Scientist: An exposed leucine sits on a helix of this bacterial phosphoglycolate phosphatase from Bacillota, and a three-helix minibinder of 73 residues is modelled against it.

Target: MKYNTYIFDLDGTLLDTLQDLANAVNYAMRQMNYPERTIDEVRRFIGNGIRLLIKRASPQDISSEDYDKTLAIFTAYYLDHIADFTKPYDGIIDVIKTLKQNGCKVAVVSNKADEAAKKVVEDFFGNIFDLVIGKMDRFPSKPAPDSVLYVIESLGADKAKCVYSGDSEVDVQTAHNAGLPCVGVTWGNRDVSELIAAGAEYIAERPQEIIEKTK

Starting binder: MDSEELLAEGRRLYARAREIKRNGSDKVPEEEKRALVERTGEILAEYFDSIGLGDASEASKDFFRSIAREMIR

The two are predicted to dock like this:
Amino acid sequence: MKYNTYIFDLDGTLLDTLQDLANAVNYAMRQMNYPERTIDEVRRFIGNGIRLLIKRASPQDISSEDYDKTLAIFTAYYLDHIADFTKPYDGIIDVIKTLKQNGCKVAVVSNKADEAAKKVVEDFFGNIFDLVIGKMDRFPSKPAPDSVLYVIESLGADKAKCVYSGDSEVDVQTAHNAGLPCVGVTWGNRDVSELIAAGAEYIAERPQEIIEKTK
Amino acid sequence: MDSEELLAEGRRLYARAREIKRNGSDKVPEEEKRALVERTGEILAEYFDSIGLGDASEASKDFFRSIAREMIR
């Protein structure tokens, strides 16, 4: 009853894409005879695009030529393996269903291109969300609040009854820029200390806690 | 192009680049190689932008052009 509208980030919150990226990174590392990276290391490296991901994963003093080769190998593998292991986080579908059964509105806001975000959500979640908004030319990307404010207006929602869930400092900043509290989720791409330092009002360590902590 | 079309085109471009390298880059007209490099830059930058893993800036396109040149050298 505290909230009746739940807005979610996509990658790292609803959808687990980390394993496919880690597999592609480590394929490239093996091909270059570089040390493989743990899943936790890759988790820390993502979030700023594949160029920086590969720079962080590669040896510190990698030559420009070897860096280009490494990224080419990563890209070739990733293009053929983009969703081998990508799936909703365990428990997240049940949380969304429970929110809907309780009469809540649920929405997605993503920096992924709008049409790509809509398709990915349809593929993994069907039509369960009331609104899905990806990146559009008419809105600046998160952490700007514009897409979140658009969702609130489109759903006819009371902002005082809205809450945002995300896995990174960008998500906490987005929520706060929109005037919303944030549930920082720990199963995504940042450590709990980073979510707390960013000012998340709630911390969820399991998907069910999104509801439990916001009652 | 939507993300699925960009992906399919990116896969075709990479496959062609590997074929050129494997069969001998000197056996392919320079005009075809330059067109492949240019198209690869466009498509891959747009693809990674569309899935939230990059951007479609000229710098990103230049980066993927450089990668394509190296692949077919």

Colleague: That is target L79, surrounded by binder L7, R11, Y14, L44 and Y47. All structures and shifts in binding here come from computation, not experiment.

Scientist: What does R11→S do, in binder helix 1?

Colleague: It comes out far behind in the prediction. Arginine lies against target L79, hydrogen-bonds to its backbone and forms a salt bridge with target D80. Serine is probably too short for this, and the binder can no longer be placed reliably.

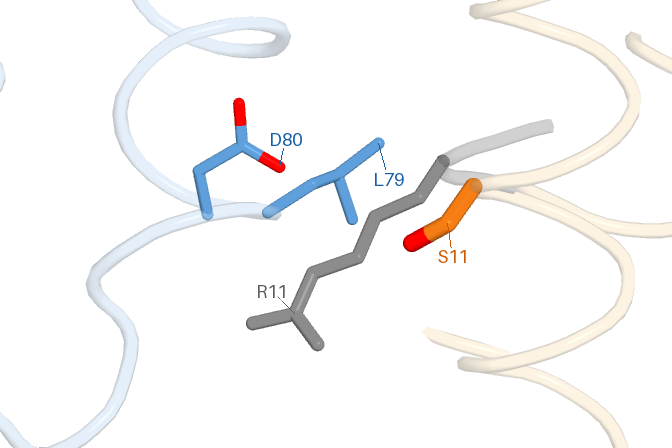
R11→S near target L79 and D80, with the old side chain gray, the new one orange and target residues blue. Here and below, any dashes link polar atoms that lie close in one sampled model; some don't hold up in repeat predictions, and the text doesn't count them.

Scientist: And L7→F/S50→L, in helices 1 and 2?

Colleague: Predicted binding is much weaker, with no dependable complex. Binder L7 touches target L79, while S50 shares a backbone hydrogen bond with target A113. Either larger side chain might crowd the interface.

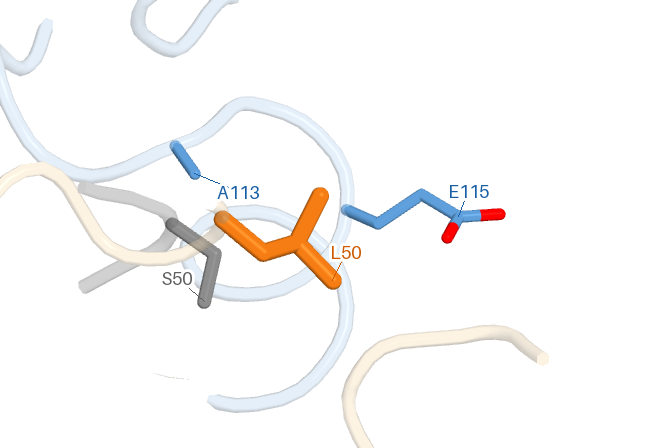
S50→L beside target A113 and E115.

Scientist: What about F48→Y/I51→Q, both in helix 2?

Colleague: This design is predicted to bind more weakly. Tyrosine keeps phenylalanine's contacts with target I50, T75 and Y78, adding L79 and a hydrogen bond to the T75 backbone. Position 51 keeps its backbone bond to target K112. Burying polar groups may cost more than it returns, but the contacts don't settle that.

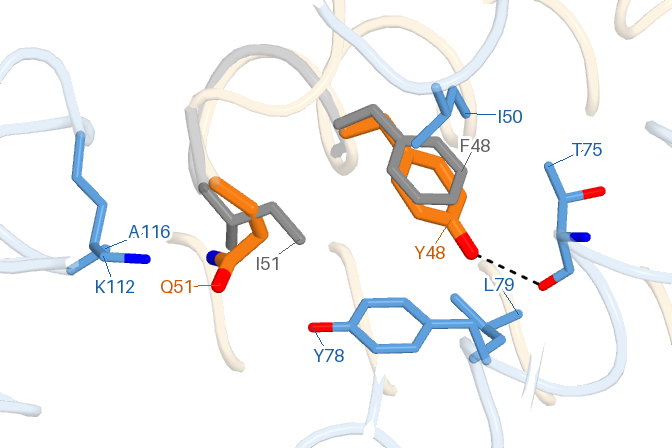
F48→Y/I51→Q with target I50, T75, Y78, L79 and K112.

Scientist: How does I67→Y fare, in helix 3?

Colleague: It falls behind in the prediction. Isoleucine rests against target D68 and A72, whereas tyrosine meets A72 and T75. Binder Y14 and F63 also lose contacts, suggesting that the ring disturbs its neighbours.

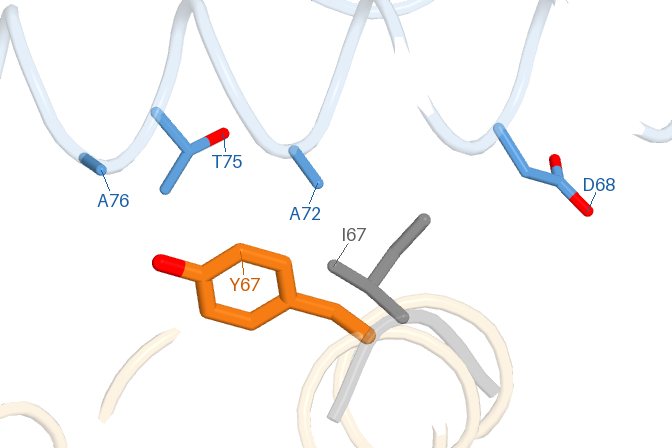
I67→Y among target D68, A72, T75 and A76.

Scientist: And L44→M, in helix 2?

Colleague: Predicted binding is about the same. Both hydrophobic side chains cover target L79, so they seem interchangeable. The start remains the parent sequence, on which the next design is built.

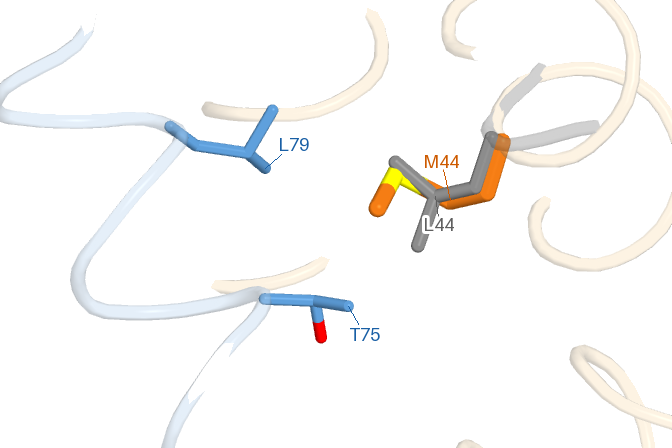
L44→M near target T75 and L79.

Scientist: What happens with S50→A, further along that helix?

Colleague: It comes out ahead in the prediction and becomes the parent sequence. The backbone bond to target A113 is unchanged, so contacts don't explain the gain. Alanine favors helices and may steady this backbone without leucine's bulk.

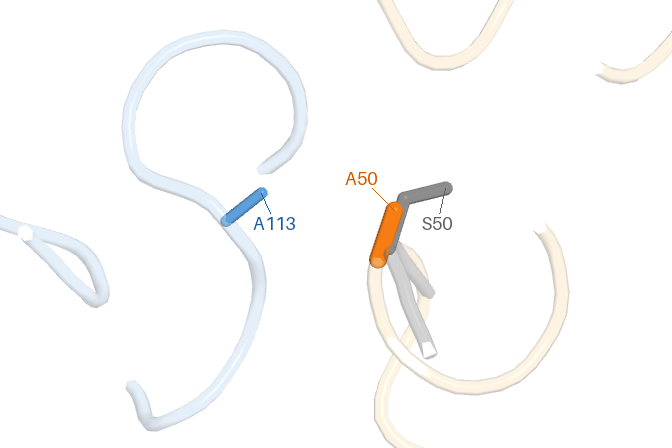
S50→A beside target A113.

Scientist: And I67→M, in helix 3?

Colleague: The design is predicted to bind much more tightly, so M67 joins A50 in the parent sequence. In this background, isoleucine and methionine both touch target L71 and A72. Nearby, binder Y14 gains a hydrogen bond to the target A72 backbone, and F64 and E70 reach target L71 and D68 respectively, although L44 leaves target L79. A flexible, unbranched chain may let the helices settle together.

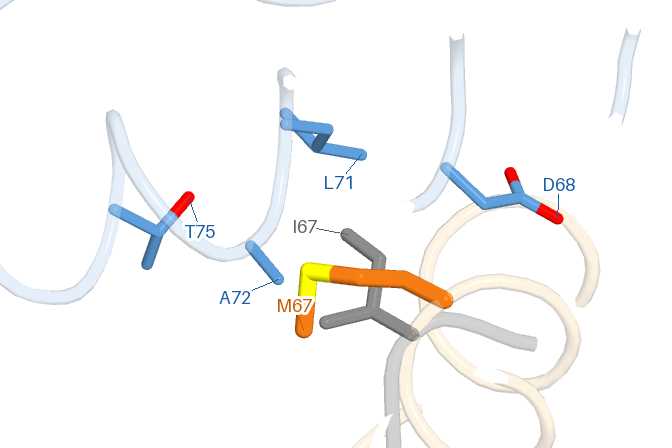
I67→M with target D68, L71, A72 and T75.

Scientist: What about Y14→L/E70→V, in helices 1 and 3?

Colleague: The prediction puts the pair ahead, and both are carried forward. Leucine keeps tyrosine's contacts with target T75 and A76 but gives up A72 and L79. Valine still touches target D68 and K69, while removing a negative charge near target E65. Reduced repulsion is plausible, but neither substitution can be credited alone.

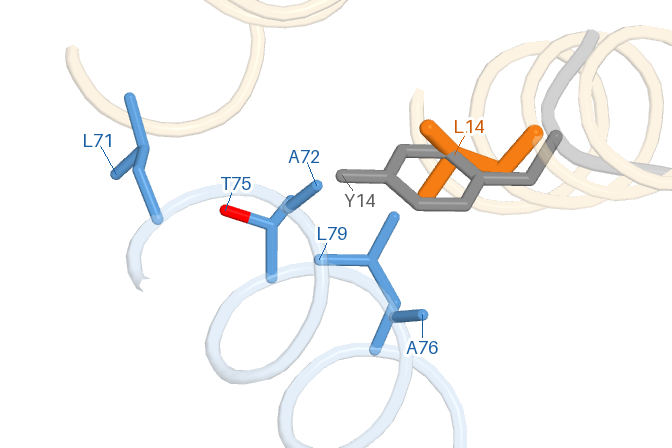
Y14→L facing target A72, T75, A76 and L79.

Scientist: How does S3→F do, at the start of helix 1?

Colleague: It finishes level in the prediction and is not kept. The backbone bond to target E115 survives, while serine's additional hydrogen bond gives way to packing against target E115, A116 and K119, apparently an even trade.

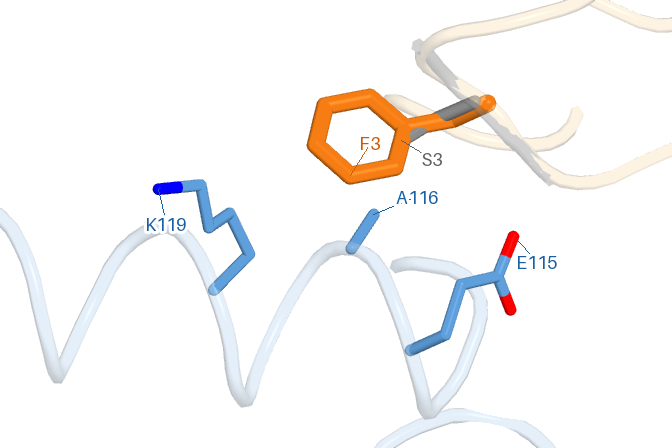
S3→F near target E115, A116 and K119.

Scientist: And D2→Y/S66→Y, in the opening loop and helix 3?

Colleague: Much weaker binding is predicted. Y2 stays against target E115 without aspartate's like charge, but Y66 replaces a hydrogen bond to target D68 with simple packing. Binder L14 and L44 lose target T75, so the added bulk may shift the interface despite new contacts along helix 3.

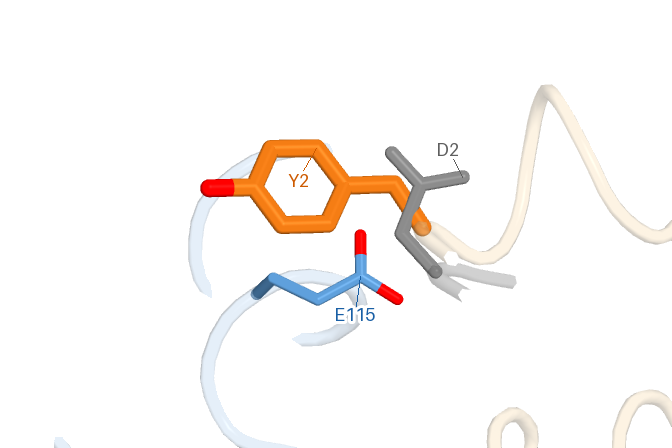
D2→Y beside target E115.

Scientist: What does F63→Y do, in helix 3?

Colleague: It makes little predicted difference, and the parent sequence stands. Either ring lies against target R51, and tyrosine also reaches target Y67. The hydroxyl seems to be tolerated.

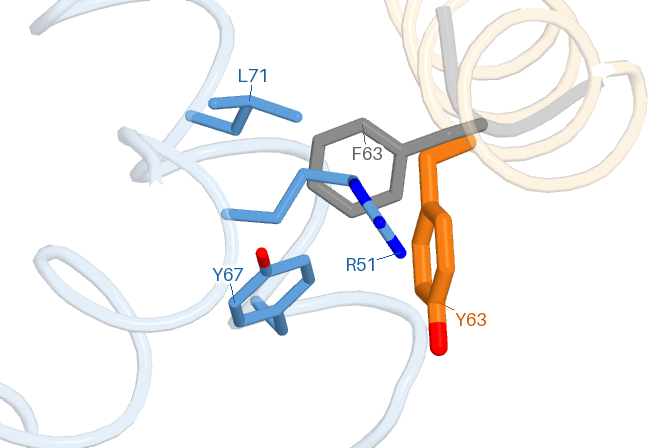
F63→Y with target R51, Y67 and L71.

Scientist: And L53→W/F64→Y, in the loop after helix 2 and in helix 3?

Colleague: That design comes out far behind in the prediction, without a trustworthy binding arrangement. Binder L53 nestles among target L21, I50 and Y78 and bonds backbone to backbone with I50, while F64 touches target L71. Tryptophan may overfill that hydrophobic pocket, though the new hydroxyl could also contribute.

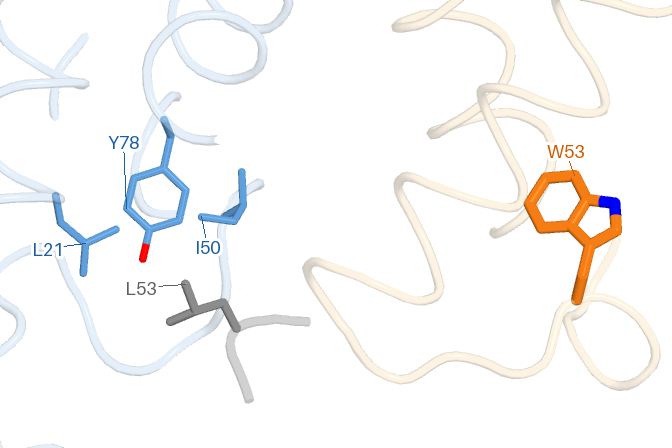
L53→W laid onto the earlier design's pose, near target L21, I50 and Y78.

Scientist: What about I51→A/L53→P, around the end of helix 2?

Colleague: The pair is predicted to bind far more weakly. Neither new residue holds a lasting contact, so the pocket packing and the backbone bonds to target K112 and I50 disappear. Proline lacks an amide hydrogen and restricts the backbone, which could distort this stretch, but its effect isn't isolated.

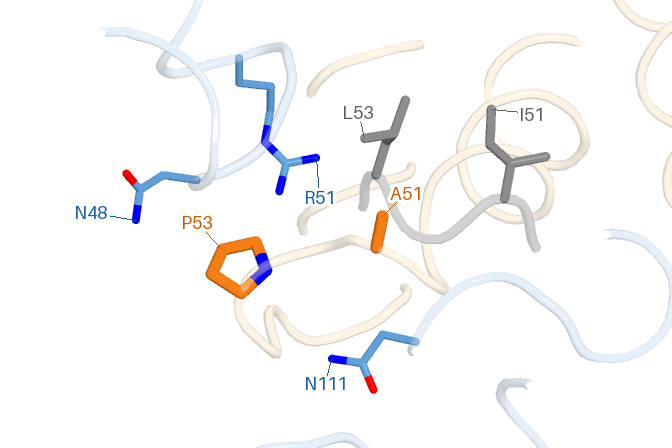
I51→A/L53→P with the old binder laid onto the new pose, near target N48, R51 and N111.

Scientist: And R11→K, in helix 1?

Colleague: Predicted binding hardly moves, and arginine stays. Lysine preserves the packing and hydrogen bond at target L79 and the salt bridge to D80. Set beside serine, this suggests that length and positive charge matter.

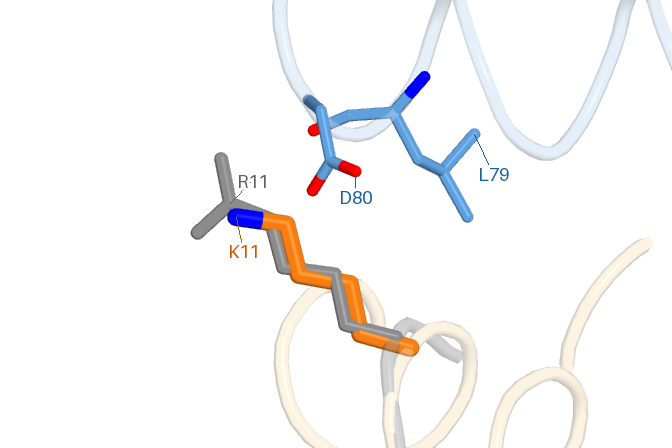
R11→K beside target L79 and D80.

Scientist: How does L14→G/M67→H fare, in helices 1 and 3?

Colleague: It lands far behind in the prediction. Glycine loses leucine's hold on target T75 and A76, and histidine keeps target A72 but loses L71. A floppier helix and a polar ring on a hydrophobic patch could both hurt.

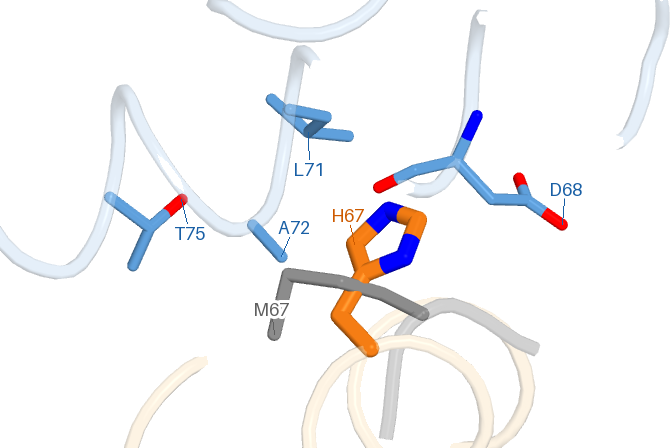
M67→H among target D68, L71, A72 and T75.

Scientist: And M67→F on its own?

Colleague: Binding is expected to be much weaker. The ring touches target A72 and T75 instead of L71 and A72. Across the interface, binder L7 and R11 stop packing against target L79, and the salt bridge to target D80 breaks. Shape therefore seems to matter beyond hydrophobicity.

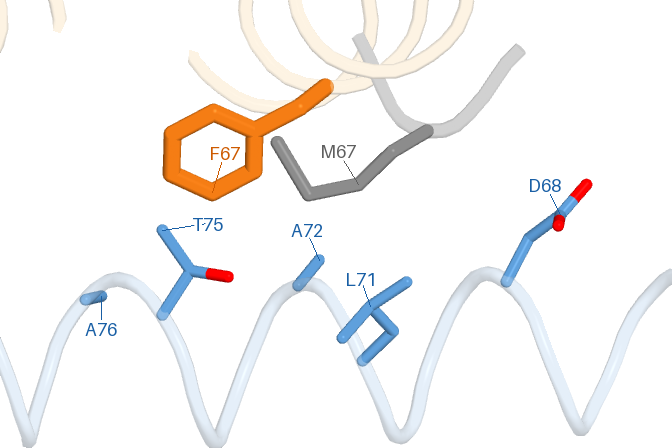
M67→F with target D68, L71, A72, T75 and A76.

Scientist: What does L44→E do, in helix 2?

Colleague: The prediction places it far behind. Leucine touches target T75 in the parent sequence, whereas glutamate yields no reliable complex. Since methionine is tolerated here, burying a charge is the likely problem.

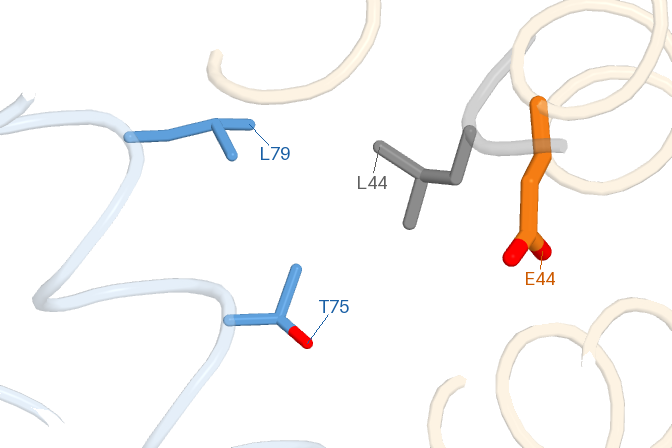
L44→E laid onto the earlier design's pose, near target T75 and L79.

Scientist: Which design is best overall?

Colleague: The one carrying Y14→L/S50→A/I67→M/E70→V, predicted to bind much more tightly than the start: MDSEELLAEGRRLLARAREIKRNGSDKVPEEEKRALVERTGEILAEYFDAIGLGDASEASKDFFRSMARVMIR

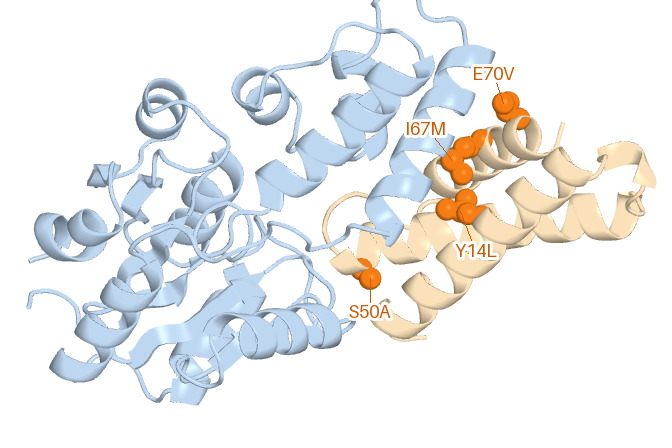
The final complex, with the target pale blue, the binder pale orange and side chains that differ from the start as orange spheres.

Scientist: So what does this target want from a binder?

Colleague: The predictions favor hydrophobic cover along the target helix from L71 to L79, supplied by binder L7, L14, L44, Y47, F48, F64 and M67. Position 67 does best with flexible methionine, 44 accepts leucine or methionine, and 11 suits arginine or lysine facing target D80. Leucine at 14 and valine at 70 are favored as a pair.

They also favor keeping the backbone bonds from binder 50, 51 and 53 to target A113, K112 and I50, with small alanine at 50 and leucine at 53 filling the pocket. Binder positions 3 and 63 allow some variation.

They argue against rings at 67, a negative charge at 44 and a short side chain at 11. Bulk at 7, 50, 53 or 66, proline at 53 and glycine at 14 also look risky, though that evidence comes only from paired substitutions.